# Reshaping a nanobody against a RinA-family activator

A glutamate on one of the target's helices stood out at the starting interface, where the backbone of the nanobody's CDR2 loop gathered around it in a cluster of hydrogen bonds. The target was a phage transcriptional activator of the RinA family from Desulfosporosinus, possibly one domain of the full protein. All structures here were computed, and every gain, loss or tie was a calculated estimate rather than a measurement.

Target sequence: MQTIRRLNQYPEDKKRLCILTAQLEREQPKLTAGYSLTPGGDKISDQTGGIAAKRWETSQEIKECTLRIEEIDIILAGFEEDEKKLIELRYFSKHNYDWWVAEQVNLSLRTYYRVRDELVAEAAVLLGLYRRDQVRA

Starting nanobody: QVQLQESGGGLVQPGGSLRLSCAASGSTSGINLMGWYRQAPGKQRELVAAIGILGRTVYADSVKGRFTISRDNAKNTVYLQMNSLKPEDTAVYYCTAQLLFDISDYWGQGTQVTVSS

Backbone model:
């Protein structure tokens, strides 16, 4: 299910965004006020063109990660605290079994599976709506 | 690393309006979600409204149509316009911020909103 993939990726999207943001900061030209520019443009424009293209690519990936993170954050903000805890424990942490998560949220295993599936289904509806708006925009 | 400063709370009559503001300072470049929670005496705190850095919003059902959240990204400030206030809206309202990079939330100290005749 695409929704479960998005939930499982959410911690990595946050980590990825942090890496990309740091990368963009390192790739800023260090030719600000304290650096001289090399005359003869060709060498500078080649290096500047490569930096600009990489910065553009990094910037696009930042936008995509930010979009994915915001979508999940908004969905989770609309859940009750225990429901959010269920999603966080089950999908944002590695190595957590369903029976253990059910224990942490004080649900029988049967009730836990029903609630988990309802939350994922609600998230799927909302993500589908967001994707429609993205395509039209 | 993020500090939140609320303003705009107070005493208002039923049917009146208030506008809450919350300014973020410190390490603000990674803020995604800003919003408002409220807690009435003896109750669990609850979401009121939240807005993401890209402008998506969510509202509690109890405030839809009456409250409007908005955000000025240049000022790292979130606003809550509260119209048609009811005694049930009486609570301490907390500004919150959530970063893109981690799961931890930042919270203001809260501002009291009291709706009574």
């Amino acid at each position: 299910m695409q929704t479960i993939r998005r939930l499982n990726q959410y911690p990595e999207d946050k980590k990825r965004l942090c890496i990309l943001t740091a990368q963009l900061e390192r790739e800023q030209p260090k030719l600000t006020a304290g650096y001289s520019l090399t005359p003869g443009g060709d060498k500078i424009s080649d290096q500047t063109g490569g930096i600009a293209a990489k910065r553009w690519e990094t910037s696009q990936e930042i936008k995509e990660c930010t979009l994915r993170i915001e979508e999940i954050d908004i969905i989770l903000a609309g859940f009750e605290e225990d429901e959010k805890k269920l999603i966080e424990l089950r999908y944002f942490s590695k190595h957590n079994y369903d029976w253990w998560v059910a224990e942490q949220v004080n649900l029988s295993l049967r009730t836990y599976y029903r609630v988990r599936d309802e939350l994922v289904a609600e998230a799927a509806v909302l993500l589908g709506l967001y994707r429609r708006d993205q395509v039209r925009a | 690393q993020v500090q939140l400063q609320e303003s705009g709370g107070g005493l208002v009559q039923p049917g009146g309006s208030l506008r809450l503001s919350c300014a973020a300072s410190g390490s603000t470049s990674g803020i995604n979600l800003m919003g408002w929670y409220r807690q009435a005496p003896g109750k669990q705190r609850e979401l009121v409204a939240a807005i993401g850095i890209l402008g998506r919003t969510v509202y509690a059902d109890s405030v839809k149509g009456r409250f409007t959240i908005s955000r000025d990204n240049a000022k790292n400030t979130v606003y809550l316009q509260m119209n048609s206030l009811k005694p049930e809206d009486t609570a301490v309202y907390y500004c919150t911020a959530q970063l893109l990079f981690d799961i931890s939330d930042y919270w203001g100290q809260g501002t009291q909103v009291t709706v009574s005749s």

Numbering runs sequentially along each chain, without an antibody scheme. The glutamate was target E70, bonded to the backbone of binder I53, L54 and G55. Binder CDR1 met target D73 and I74, while CDR3 reached target Y10, K14 and L17. Each round applied one or more swaps to the current lead, the best design up to that point.

## Round 1: L100->W

L100->W, in CDR3, was predicted to be severely damaging. The leucine had nestled against target L17, T66 and I69, with its backbone hydrogen-bonded to K14. The tryptophan variant could not be placed reliably on the target, perhaps because an indole was too bulky for that space.

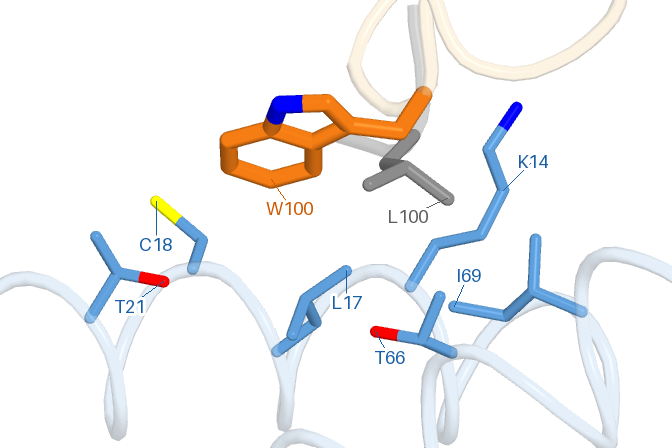
L100->W near target K14, L17, T66 and I69, with the old side chain gray, the new one orange and target residues blue. In every panel, a dashed line is a polar contact in that particular model; the text goes by what most predictions agree on, which may be fewer bonds.

## Round 2: I53->V/F101->D

The predicted effect of I53->V/F101->D was strongly negative. In CDR2, I53 had bonded to target E70 through its backbone, and in CDR3, F101 had rested on target L17 and C18. No dependable complex emerged. A charge beside those nonpolar residues may have been costly, but the two swaps could not be separated.

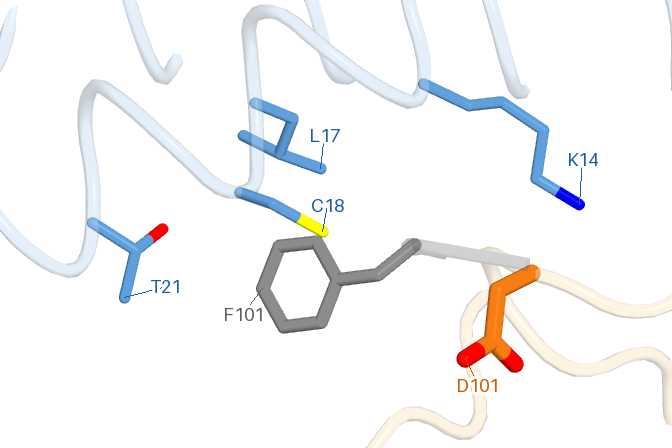
F101->D beside target K14, L17, C18 and T21.

## Round 3: Y59->S/D105->N

Y59->S/D105->N scored above the starting design and became the current lead. Position 59, in CDR2, made no lasting target contact as either residue. In CDR3, D105 had grazed target K84, whereas the asparagine had no consistent partner. The contacts did not explain the gain, and neither swap could claim it alone.

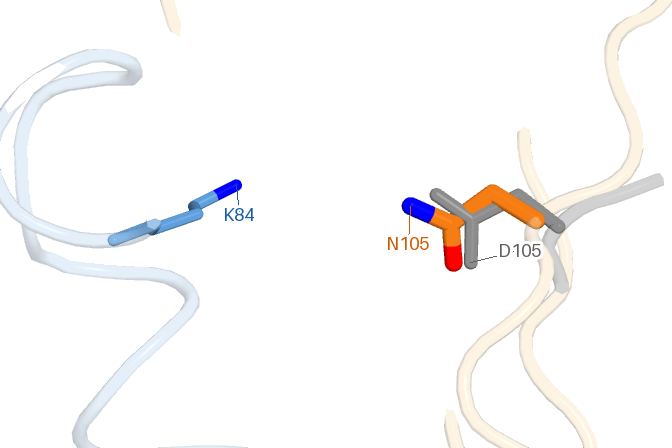
D105->N with target K84.

## Round 4: F101->L

F101->L was predicted to be tolerated, with no real change, and was not kept. The leucine lay against target K14 and L17 instead of L17 and C18, and binder L99 and D102 lost their backbone hydrogen bonds to K14. The aromatic ring appeared dispensable.

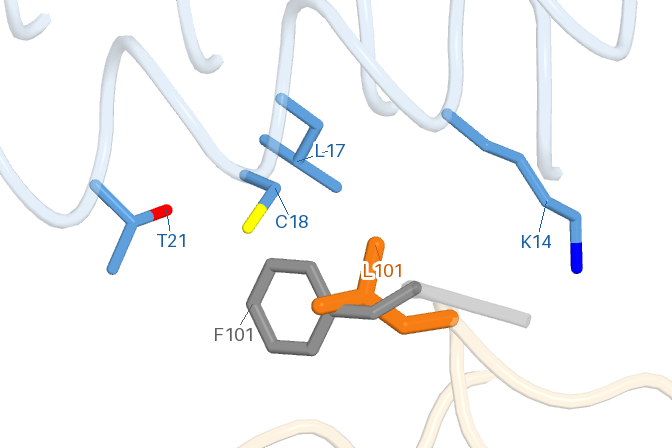
F101->L among target K14, L17, C18 and T21.

## Round 5: R56->V

R56->V, in CDR2, scored far below the current lead. The arginine had stretched along target E70, I74 and Y130, bringing a positive charge to an acidic neighborhood. With valine, the binding mode became uncertain. A short, branched side chain probably could replace neither the reach nor the charge.

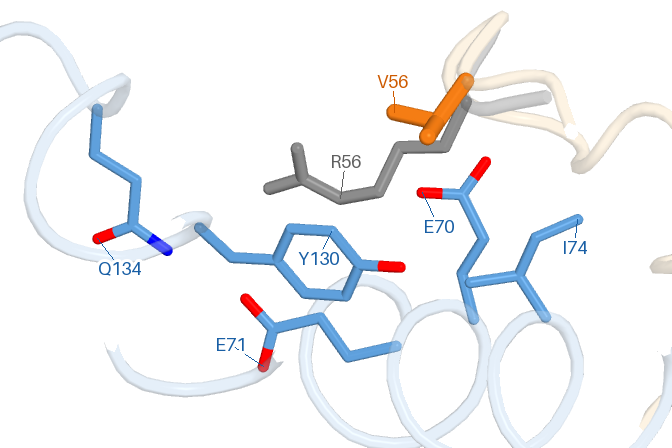
R56->V laid onto the earlier design's pose, near target E70, I74 and Y130.

## Round 6: T57->A

For T57->A, the predicted effect was sharply negative. This CDR2 threonine had only brushed target I74, yet the alanine variant had no trustworthy pose. So slight a contact could not account for the loss; threonine's branching may instead have supported the local backbone shape.

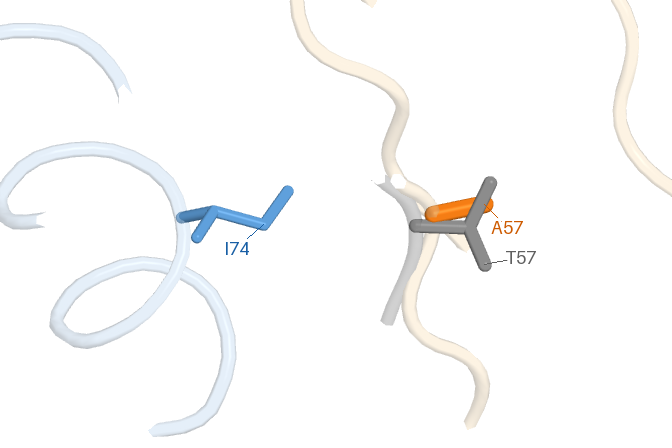
T57->A laid onto the earlier design's pose, beside target I74.

## Round 7: F101->S

F101->S was predicted to be advantageous and was carried forward. Where phenylalanine had covered target L17 and C18, serine merely skimmed K14 and C18. Together with the neutral leucine result, this suggested that hydrophobic packing here contributed little. A small polar residue may have suited the loop better, although the contacts offered no direct reason.

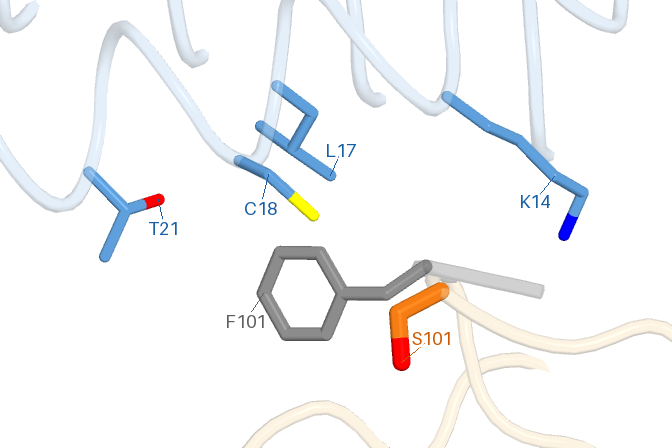
F101->S near target K14, L17, C18 and T21.

## Round 8: L54->Y/T57->F

The CDR2 pair L54->Y/T57->F scored well below the current lead. L54 had lain against target T66, L67 and E70; tyrosine instead met K63, T66 and L67. Position 57 exchanged its glancing contact with target I74 for a backbone hydrogen bond to Q134.

Binder R56 moved onto target L67 and Q134 but lost its salt bridge with E70. Binder Y37 gained a bond to the target A77 backbone, while G55 lost its bond to E70 and L100 left I69. The new contacts evidently did not compensate.

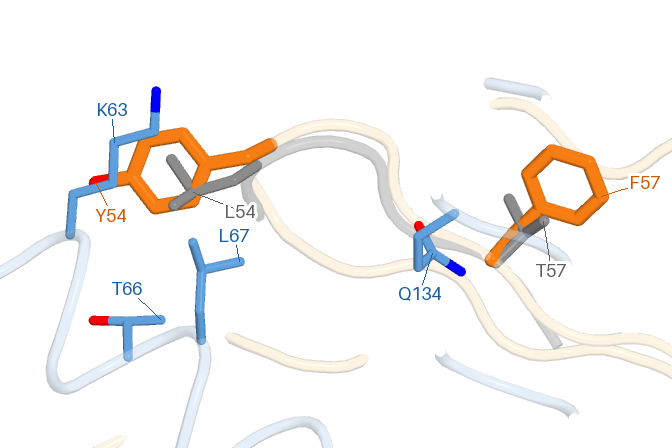
L54->Y/T57->F with target K63, T66, L67 and Q134, the old binder laid onto the new pose.

## Round 9: L54->Y

Alone, L54->Y scored level with the current lead and was not adopted. The ring again settled on target K63, T66 and L67, and the pose shifted. Binder N32, I53 and G55 gave up contacts with target E70, while framework Y37 gained A77 and G78. This apparently even trade pointed to T57->F, alone or in combination, as the liability in the previous round.

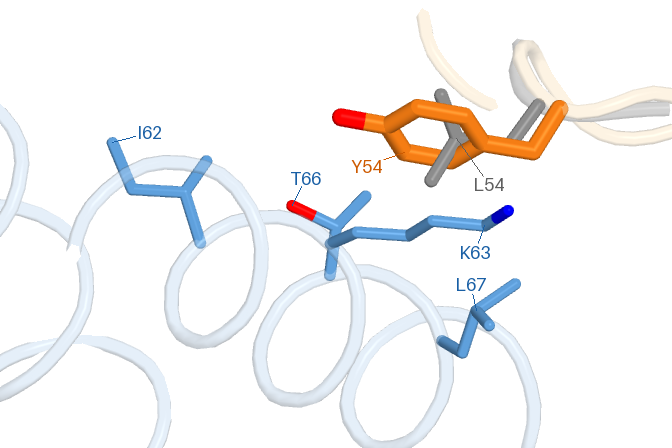
L54->Y with target K63, T66 and L67, the old binder laid onto the new pose.

## Round 10: Q98->M

Q98->M, in CDR3, had a positive predicted effect and gave the next lead. Glutamine had hydrogen-bonded to target D73; methionine lay across D73 and A77, where a flexible, nonpolar chain plausibly suited the small alanine.

The pose shifted here too. Binder N32, I53 and L54 lost contacts with target E70, while Y37 settled against A77 and G78 and bonded to the G78 backbone. The benefit may have come from this whole rearrangement.

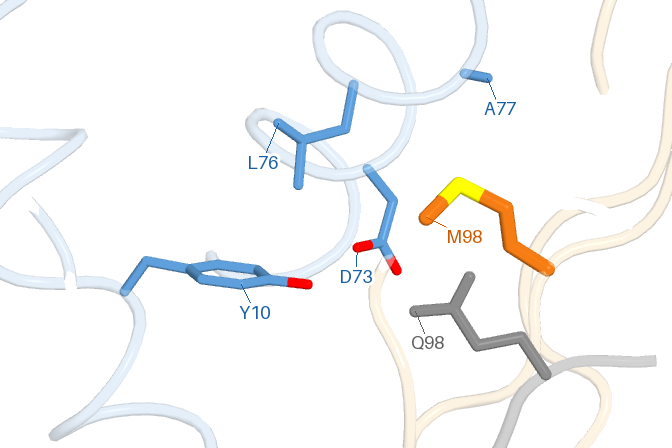
Q98->M among target Y10, D73, L76 and A77.

## Round 11: S59->K

S59->K was predicted to be highly damaging. In the shifted pose, binder S59 hydrogen-bonded to target D133 through its backbone, and lysine preserved that bond. Despite the nearby acid, the added positive charge formed no salt bridge there. The contacts left the loss unexplained.

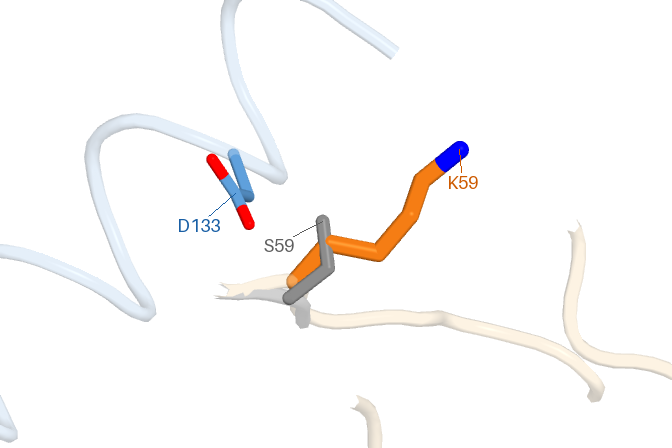
S59->K next to target D133.

## Round 12: G52->K/M98->W

G52->K/M98->W scored far below the current lead. G52, in CDR2, had been in faint contact with target E70, and M98 had covered D73 and A77. The variant yielded no convincing complex. Both swaps added considerable bulk, so either might have crowded the interface.

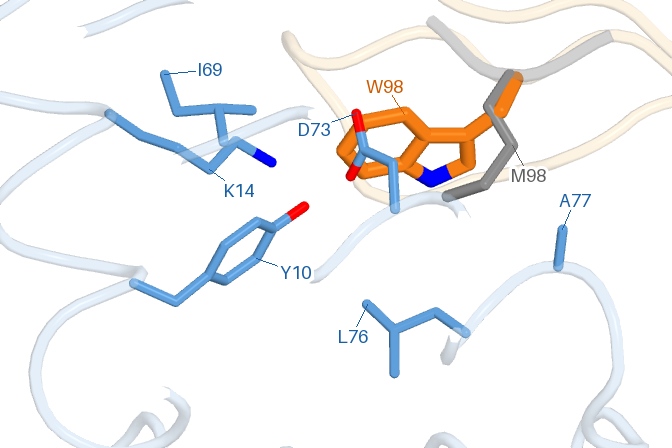
M98->W laid onto the earlier design's pose, near target Y10, D73, L76 and A77.

## Round 13: R56->Y/T57->I

With R56->Y/T57->I, the predicted effect was heavily negative. Tyrosine kept the arginine's contacts with target L67 and Q134, but isoleucine lost the threonine's backbone bond to Q134 and only grazed D133 and Q134.

Binder N32 and I53 returned to target E70 and Y37 bonded to the I74 backbone, while N105 lost its bond to the A77 backbone. The lost hydrogen bonds or the missing charge may have mattered, but neither swap was isolated.

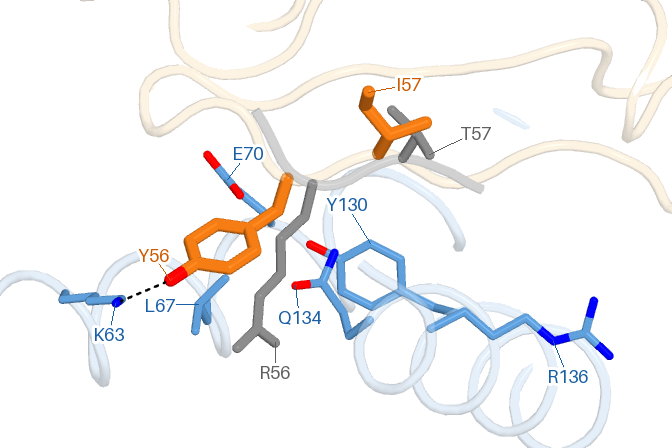
R56->Y/T57->I near target L67, E70, Y130 and Q134.

## Round 14: S59->Y

S59->Y, which restored the original residue, scored far below the current lead. The backbone bond to target D133 survived, and binder I53 and R56 even gained hydrogen bonds to target E70 and Q134, respectively. Contacts again gave no explanation. Taken with the lysine result, this suggested that position 59 favored a small side chain in this pose.

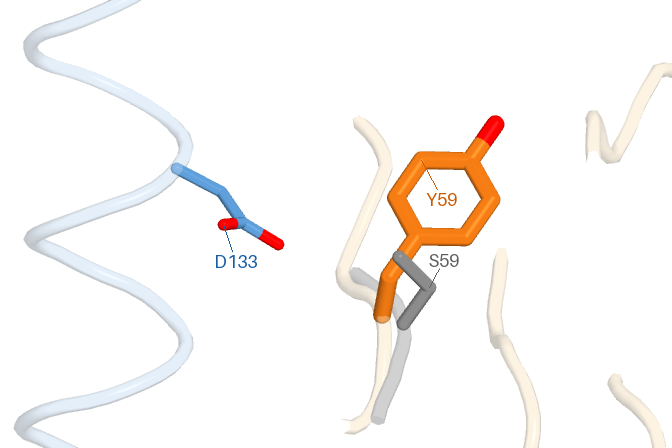
S59->Y next to target D133.

## Round 15: L100->T/N105->H

The CDR3 pair L100->T/N105->H was predicted to be very damaging. L100 had touched target L17 and bonded to K14 through its backbone. N105 now lay against target A77, hydrogen-bonding to its backbone and to K84. No reliable pose remained. Threonine offered less nonpolar surface and histidine a different bonding geometry, so either could have been responsible.

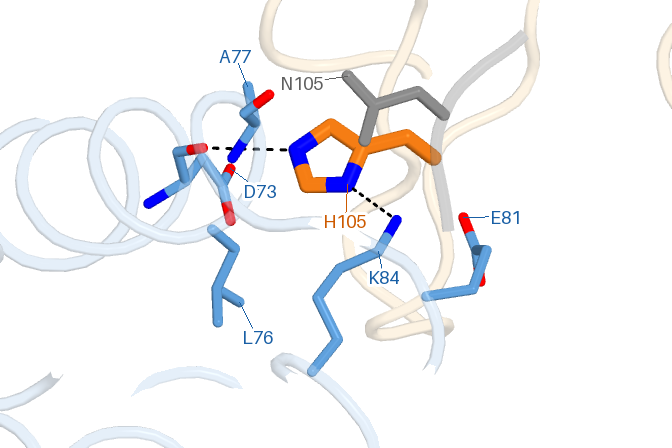
N105->H near target A77, E81 and K84.

## Round 16: L54->F

L54->F scored above the current lead and was retained. Phenylalanine met the same target residues as leucine, K63, T66 and L67, and its broad ring probably covered their hydrocarbon portions more fully. Tyrosine had only tied, but it was tested before Q98->M, so the difference could not be assigned to its hydroxyl.

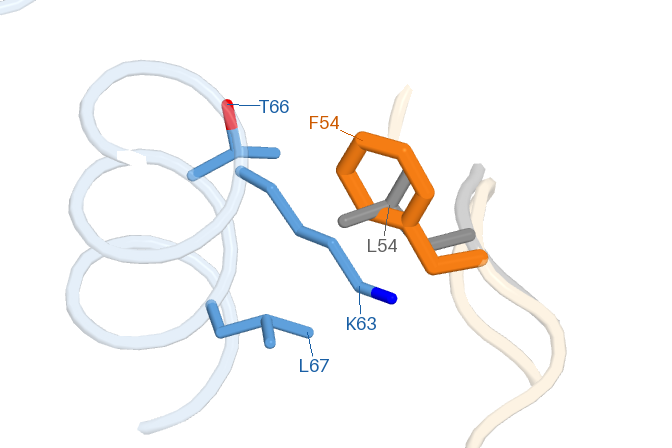
L54->F against target K63, T66 and L67.

## The resulting nanobody

The best design overall carried L54->F/Y59->S/Q98->M/F101->S/D105->N. It scored far above the start, and its interface was predicted with confidence.

Final sequence: QVQLQESGGGLVQPGGSLRLSCAASGSTSGINLMGWYRQAPGKQRELVAAIGIFGRTVSADSVKGRFTISRDNAKNTVYLQMNSLKPEDTAVYYCTAMLLSDISNYWGQGTQVTVSS

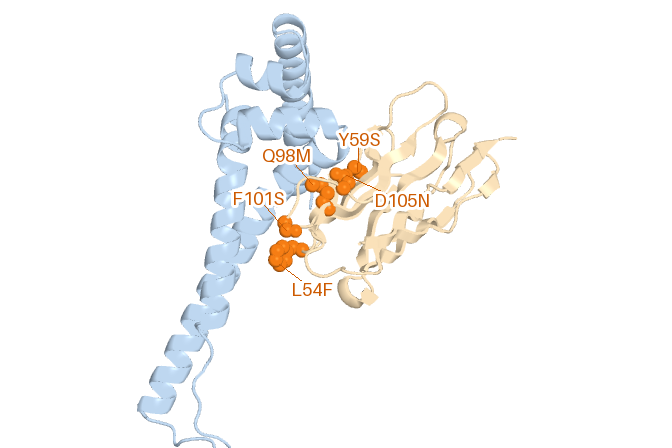
The final complex, with the target pale blue, the binder pale orange and side chains differing from the start as orange spheres.

## What this target wants from a binder

The predictions favored nonpolar side chains of fitting size along the target's helices: phenylalanine at binder position 54 over K63, T66 and L67, methionine at 98 over D73 and A77, and leucine at 100 against L17 and I69. The initial hydrogen bonds around target E70 proved expendable.

In CDR2, they favored keeping R56 and T57 beside target Q134, with a small serine at 59 bonding through its backbone to D133. In CDR3, serine was preferred at 101, and asparagine at 105 bonded to target A77 and K84, though its contribution was never isolated.

Untested positions completed the modelled interface. Binder L33 and V58 covered target I74, N32 bonded to D73, I103 lay against Y10, L76, K84 and E88, and S104 bonded to E81. In the framework, Y37 met target A77 and G78, while R45, D61 and K64 formed salt bridges with target E80, R132 and D133, respectively, although K64 also sat near the like-charged R132.

The predictions argued against tryptophan at 100, valine at 56, alanine at 57, and lysine or tyrosine at 59. Added bulk at 52 and 98 and large hydrophobes at 57 were suspect too, but were tried only in pairs of swaps.